# Mutating a nanobody against a helix-turn-helix regulator

The target is a helix-turn-helix transcriptional regulator from Actinomycetes, or possibly one domain of it. Its site is a largely hydrophobic patch of helical surface, bordered by charged residues and a loop.

Target sequence: MATQLAEACPIVEVLDHVAGKWSIGIIVAAANGPVRFTELERTVEGISRRMLTLNLRKLERDGLLVRTVYPTVPPKVEYTLTDMARELYASLSGLLGWAERHRGEIACARAVYDAAS

Starting nanobody: QVQLVESGGGVVQPGRSLRLSCAASGFTISSSYMGWYRQAPGKQRELVASISDGSGSTNYADSVKGRFTISRDNSKNTMYLQMNSLKPEDTAVYYCAKSISFYGPNFPLYWGQGTQVTVSS

The two are predicted to dock like this:
């Protein structure tokens, strides 16, 4: 067997990177235009500076964000979604819609299950 | 079922006013972050004005500040956009949207069908 076949699908690796709650939160926060680190830190609820840094690097490495340094005093750094990331954002809309539509049903199902134990 | 229905669009001359309405059903507008967006031909959809759940704090795009006013009437479950001093640059399809919160950020998820606003001489 080609043992590399289980590792050969870059799609699974990409999904692991973008499926994290921090990556999704950053993408959603950046969808309406360029954002700065401090705005992301404030907007993405509960994220630490360390986690924000790690996730920004991951997204940049995967081609989902562009980090732009403007030579002002002090330097201005902005993050923007790439075209590929905007396509991902559209797909996330479907998933988030599913979650919003069904969160009440899931809560009910959990309550029924828990009451039976 | 969440439904949003816009109305009040039309063709007007520059400097005139229009009032858009967004009738909501399937949820209570005062319990949701709501917004008006617009999309001009060949351009991306952009936020024009928003109103928060609860207190009703408002926010506006710089291009419409002082000219547009977002409001809601909770008894009619309806959101409004009063558009004064209209300019040709305001020509677009206007959409109302209901957002959800996602790890802090607001995500416009449910959309109306849109209403056309055309400002021309």
């Amino acid at each position: 067997m080609a043992t590399q076949l289980a590792e050969a699908c870059p799609i699974v690796e990409v999904l692991d990177h973008v499926a994290g709650k921090w990556s999704i939160g950053i993408i959603v926060a950046a969808a309406n235009g360029p954002v700065r680190f401090t705005e992301l830190e404030r907007t993405v609820e509960g994220i630490s500076r360390r986690m924000l840094t790690l996730n920004l690097r991951k997204l940049e490495r995967d081609g989902l964000l562009v980090r732009t340094v403007y030579p002002t005093v002090p330097p201005k750094v902005e993050y923007t979604l790439t075209d590929m990331a905007r396509e991902l954002y559209a797909s996330l809309s479907g998933l988030l819609g599913w979650a919003e539509r069904h969160r009440g049903e899931i809560a009910c199902a959990r309550a029924v299950y828990d009451a039976a134990s | 079922q969440v439904q949003l229905v816009e109305s009040g669009g039309g063709v007007v001359q520059p400097g005139r006013s229009l009032r858009l309405s967004c009738a909501a059903s399937g949820f209570t507008i005062s319990s949701s972050y709501m917004g008006w967006y617009r999309q001009a031909p060949g351009k991306q959809r952009e936020l024009v004005a928003s109103i928060s759940d609860g207190s009703g704090s408002t926010n506006y795009a710089d291009s419409v500040k002082g000219r547009f006013t977002i409001s809601r009437d909770n008894s009619k479950n309806t959101m409004y956009l009063q558009m004064n001093s209209l300019k040709p640059e305001d020509t677009a399809v206007y959409y109302c949207a209901k957002s959800i919160s996602f790890y802090g950020p607001n995500f416009p998820l449910y959309w109306g069908q849109g209403t056309q606003v055309t400002v021309s001489s």

Numbering runs sequentially along each chain and follows no antibody scheme. All structures and effects on binding are computed, not measured.

The starting binder engages through its CDR3 loop. Its Ile100, Phe102, Pro105 and Phe107 cover the patch around target Val28 and Leu96. Binder Tyr103 lies against target Lys21, while binder Lys98 forms a salt bridge with target Glu100.

## Candidate 1: Y110H

Y110H gives a much lower predicted affinity than the starting design. Binder Tyr110 rests against target Glu100, but with histidine the nanobody cannot be placed reliably. The smaller ring may give too little support in this version of CDR3.

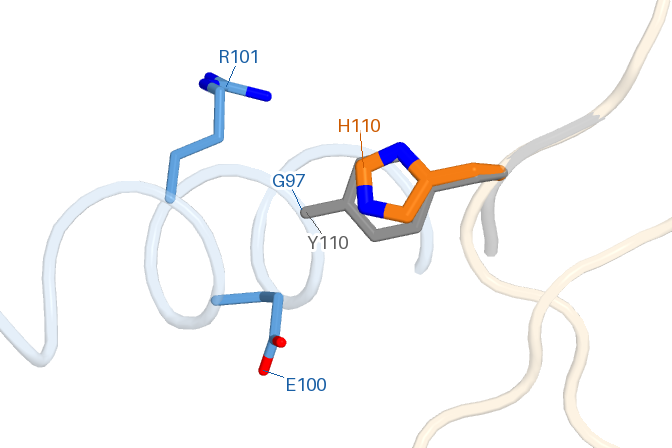
Y110H overlaid on the earlier pose near target Gly97, Glu100 and Arg101, with the old side chain gray, the new one orange and target residues blue. Each close-up shows one of several predicted models, with close polar atoms joined by dashes; a bond that most other predictions lack is treated as absent in the text.

## Candidate 2: G104I

The calculation strongly disfavors G104I. Binder Gly104 only grazes Thr43 and Glu45 in the target's loop, and no dependable complex emerges with isoleucine. There may be no room for a branched side chain.

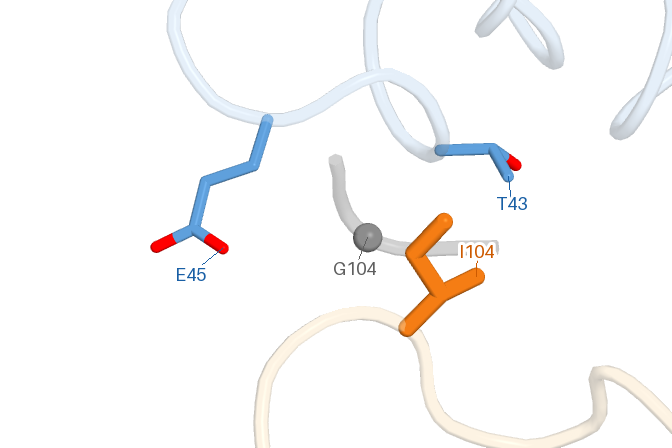
G104I overlaid on the earlier pose beside target Thr43 and Glu45.

## Candidate 3: G104P

With G104P, the nanobody is expected to be a far weaker binder. Its position against the target's loop becomes uncertain. Proline restricts the backbone and removes its amide hydrogen, so it may forbid a turn that glycine allows.

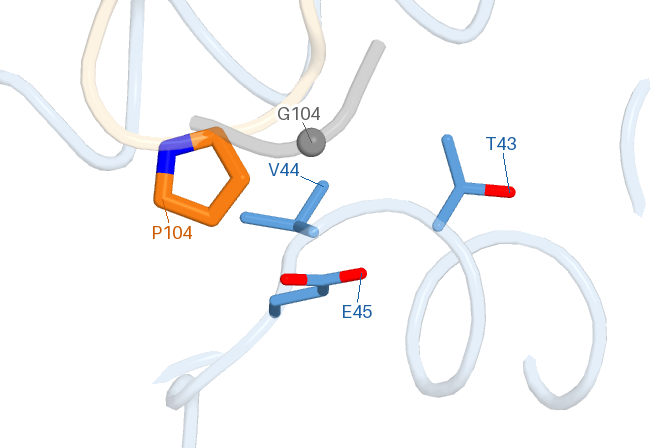
G104P beside target Thr43, Val44 and Glu45.

## Candidate 4: Y110N

Y110N underperforms the starting design in silico by a wide margin. No trustworthy pose remains to inspect, but a short amide probably cannot replace the broad surface that tyrosine presents to target Glu100.

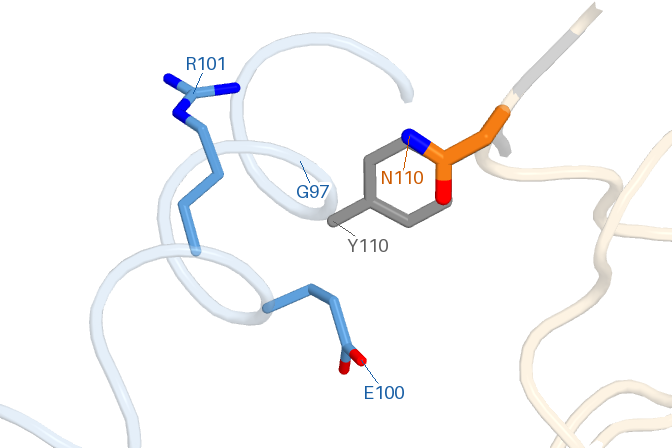
Y110N overlaid on the earlier pose near target Gly97, Glu100 and Arg101.

## Candidate 5: G104N

G104N is predicted to destabilize the complex severely, leaving the binding mode unresolved. Asparagine can often adopt backbone angles typical of glycine, so this result suggests that simply adding a side chain near target Thr43 and Glu45 is costly.

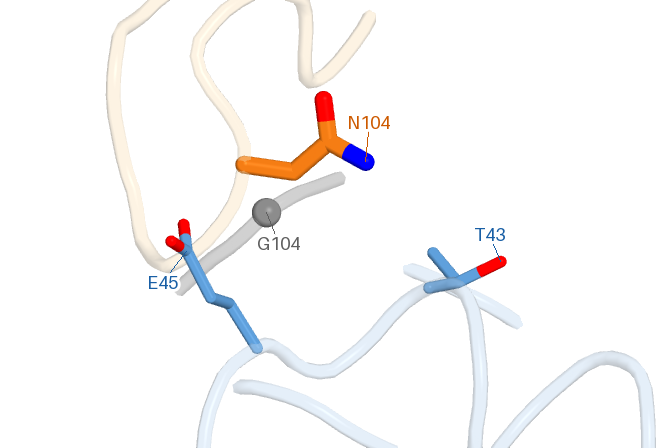
G104N beside target Thr43 and Glu45.

## Candidate 6: F107H and Y110D

Together, F107H and Y110D lower predicted affinity sharply, and no reliable pose results. Binder Phe107 normally sits among target Val28, Tyr89, Ser93 and Leu96. Histidine brings polarity to this mostly nonpolar hollow, while aspartate at binder position 110 could repel target Glu100. Either mutation, or both, may be responsible.

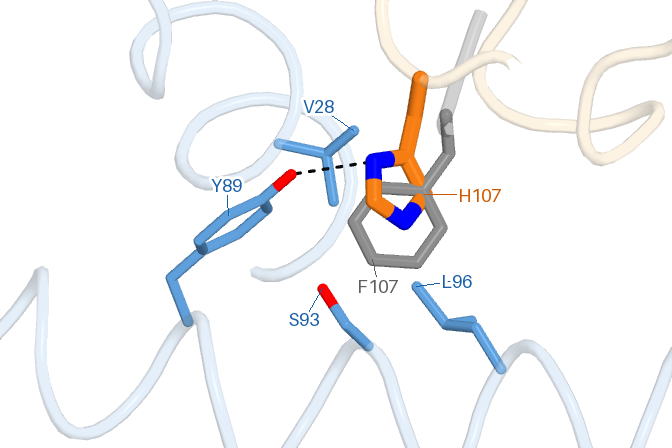
F107H among target Val28, Tyr89, Ser93 and Leu96.

## Candidate 7: F107W

F107W is expected to give a weaker binder than the start, which remains the best design so far. Tryptophan keeps phenylalanine's partners, reaches target Ile24 and Leu92, and hydrogen bonds to target Ser93. Elsewhere, binder Gln44 gains a hydrogen bond to target Arg86, while binder Phe102 loses target Val28. The larger ring may disturb the neighboring fit: added contacts need not improve a design.

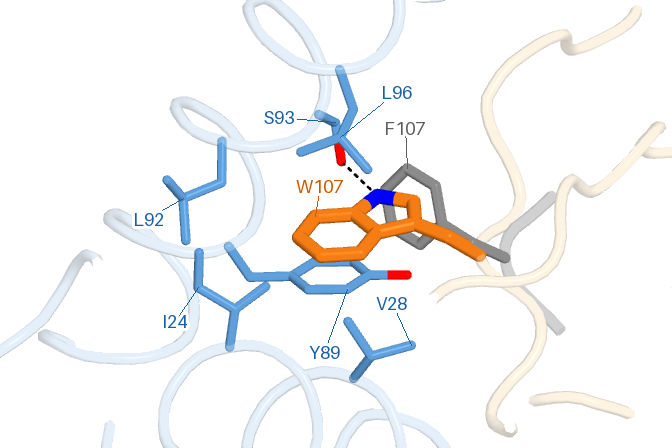
F107W among target Ile24, Val28, Tyr89, Leu92, Ser93 and Leu96.

## Candidate 8: S55D

S55D is heavily disfavored by the calculation. Binder Ser55, in CDR2, has no persistent contact with the target, yet the mutant has no well-defined pose. The contacts do not explain this.

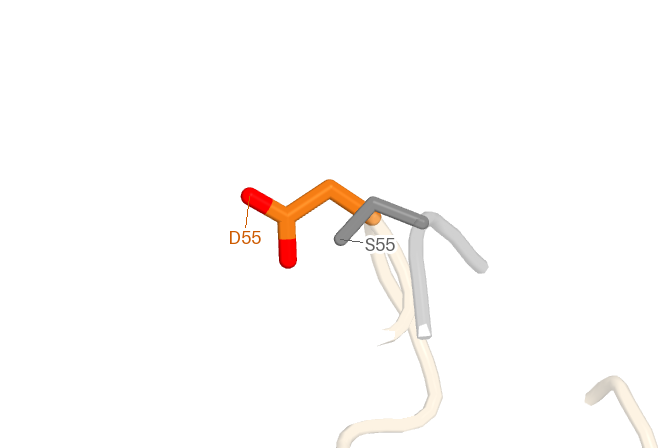
S55D overlaid on the earlier pose, with no target residue near enough to draw.

## Candidate 9: N106H

N106H outperforms the starting design in silico and is carried forward. Binder Asn106 brushes target Val28, whereas histidine has no consistent partner, and binder Phe102 also loses its contact with Val28. Direct contacts therefore do not account for the gain, though an effect on CDR3 shape is possible.

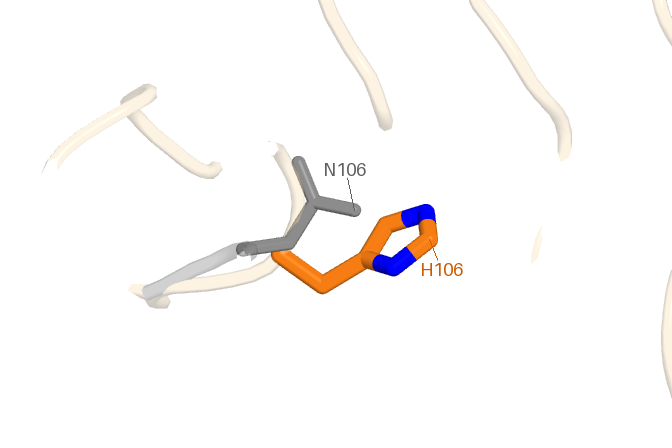
N106H with the old binder overlaid on the new pose and no target residue near enough to draw.

## Candidate 10: I100P

Adding I100P to the N106H design makes predicted affinity much lower. Binder Ile100 lies against target Leu96 and Glu100, and the proline variant cannot be positioned with confidence. Proline could both reduce that nonpolar contact and distort the CDR3 backbone.

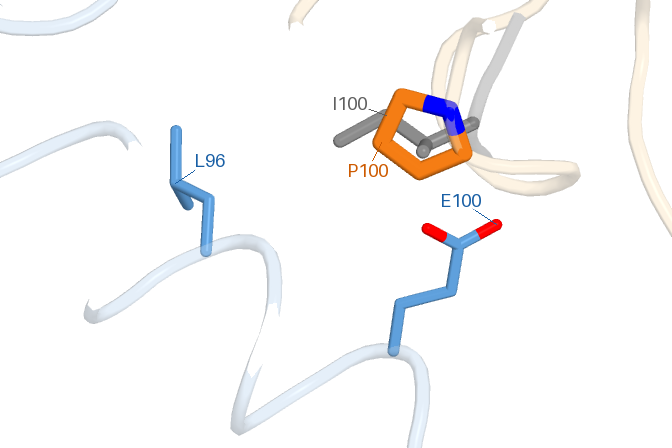
I100P beside target Leu96 and Glu100.

## Candidate 11: F102I and H106R

The pair F102I and H106R is predicted to stabilize the complex, giving a new best design so far. Binder Ile102 keeps phenylalanine's contacts with target Ile24 and Leu96 and recovers Val28, which binder Arg106 also touches lightly. Meanwhile, binder Ile100 loses contact with target Glu100. A compact aliphatic side chain may suit this aliphatic patch, but neither mutation is tested alone, so neither can take the credit.

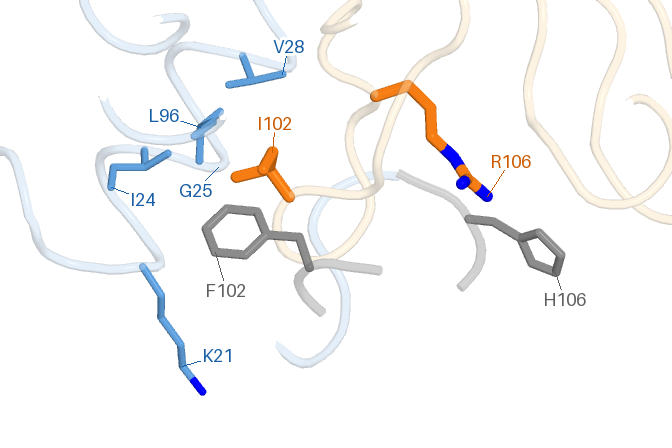
F102I and H106R with target Lys21, Ile24, Gly25, Val28 and Leu96.

## Candidate 12: F107I and Y110L

Combining F107I with Y110L is expected to yield a much weaker binder than the best design so far. Binder Ile107 retains target Val28, Tyr89 and Ser93 but misses Leu92 and Leu96, both of which Phe107 now reaches. Binder Leu110 gives up target Glu100 and merely skims Arg101.

The neighbors also adjust: binder Ile100 trades target Leu96 for Glu100, binder Ile102 loses target Val28, and binder Tyr103 gains target Ile24. Poorer coverage of the hydrophobic patch is a plausible cause, although the two mutations cannot be separated.

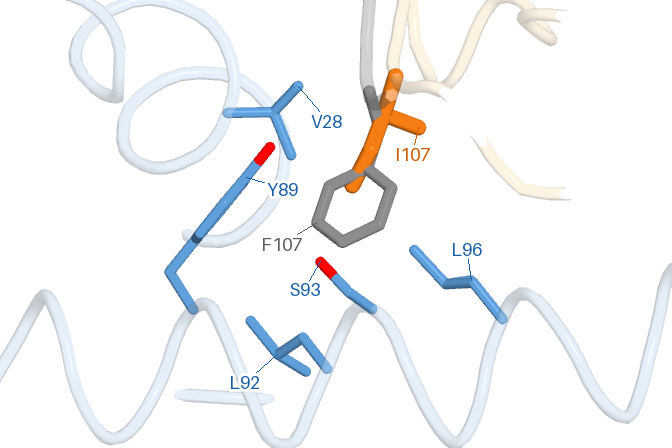
F107I with target Val28, Tyr89, Leu92, Ser93 and Leu96.

## Candidate 13: Y110H

In the design carrying Ile102 and Arg106, Y110H raises predicted affinity and is kept. Histidine rests against target Glu100 as tyrosine does and adds a hydrogen bond to it, which plausibly explains the gain. The same mutation is strongly disfavored in candidate 1, so its value depends on the surrounding sequence. Perhaps the altered CDR3 positions the ring better.

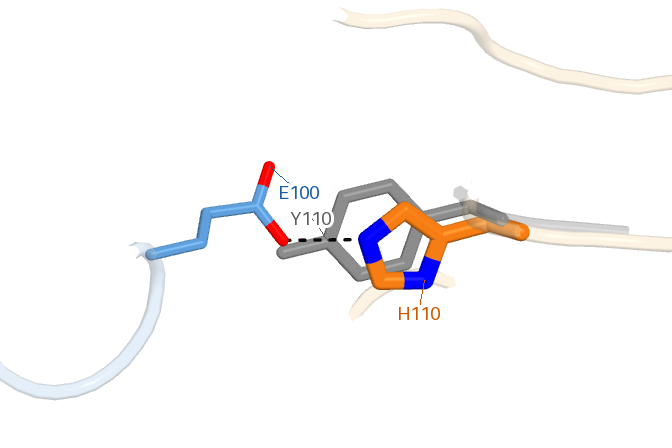
Y110H beside target Glu100.

## Candidate 14: G104Y

G104Y greatly underperforms the best design so far in silico. Glycine's light contact with target Thr43 and Glu45 gives way to an uncertain pose. As with isoleucine, proline and asparagine, the likely obstacle is limited space or lost backbone freedom.

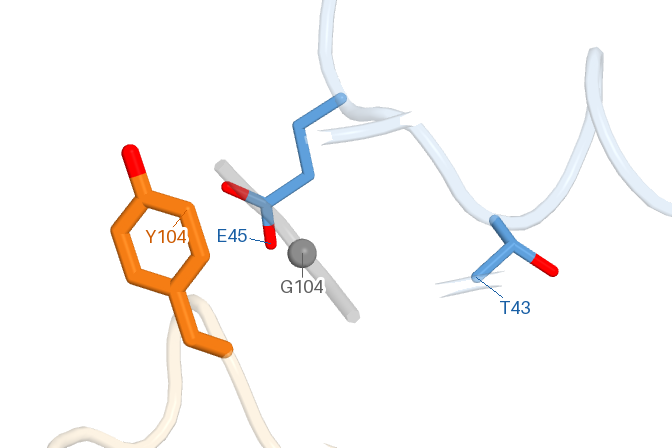
G104Y overlaid on the earlier pose beside target Thr43 and Glu45.

## Candidate 15: Y103D and P105H

With Y103D and P105H, predicted affinity falls steeply and no credible complex is found. Binder Tyr103 leans on target Lys21 and shares a backbone hydrogen bond with Glu45, while binder Pro105 fits against target Gly25, Val28, Ala29, Thr43 and Val44. Aspartate might be repelled by Glu45, and histidine might crowd proline's niche, but their separate effects are unknown.

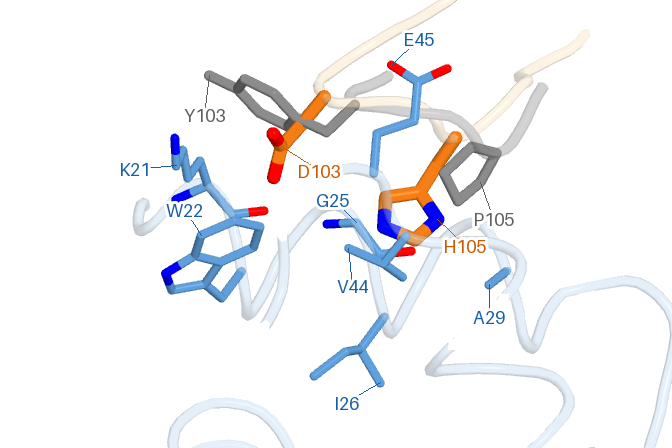
Y103D and P105H overlaid on the earlier pose near target Lys21, Gly25, Ala29, Val44 and Glu45.

## Candidate 16: F107Y

F107Y is predicted to destabilize the complex greatly and is not kept. Binder Phe107 nestles among target Val28, Tyr89, Leu92, Ser93 and Leu96, and adding just a hydroxyl leaves the pose in doubt. That group may clash or become buried without a hydrogen-bonding partner.

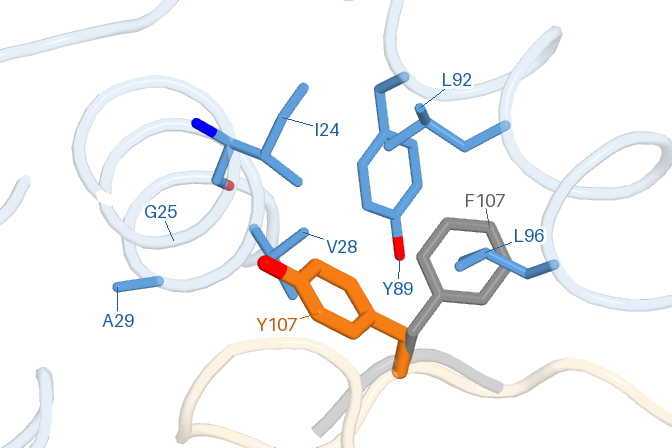
F107Y overlaid on the earlier pose near target Ile24, Val28, Tyr89, Leu92 and Leu96.

## The final design: F102I, N106R and Y110H

Candidate 13 is the best overall, with a confidently modelled interface and a much higher predicted affinity than the start.

Final sequence: QVQLVESGGGVVQPGRSLRLSCAASGFTISSSYMGWYRQAPGKQRELVASISDGSGSTNYADSVKGRFTISRDNSKNTMYLQMNSLKPEDTAVYYCAKSISIYGPRFPLHWGQGTQVTVSS

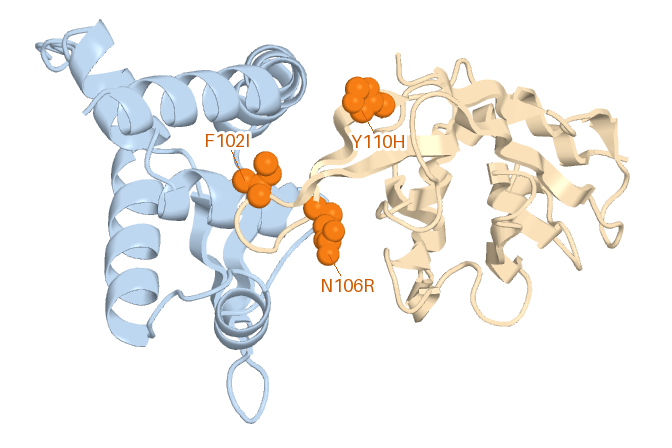
The final complex, with the target pale blue, the binder pale orange and side chains that differ from the start as orange spheres.

The predictions favor a CDR3 that covers target Val28 and Leu96 with closely fitting nonpolar side chains: binder Ile100, Ile102, Pro105, Phe107 and Leu109. Phenylalanine is the preferred residue among those tried at 107, and glycine at 104. Binder Tyr103 holds one edge through target Lys21 and the Glu45 backbone.

At the other edge, target Glu100 is met by a positive charge, binder Lys98, and a hydrogen-bonding ring, binder His110, which is favored when Ile102 and Arg106 are present. The framework contributes through Gln44 against target Arg86 and Leu47 against target Asn32.

The calculations argue against replacing binder Gly104, placing a larger or more polar ring at 107, and introducing proline at 100 or aspartate at 55. They also disfavor exchanging the rings at 107 and 110 together for aliphatic side chains, and pairing Asp103 with His105.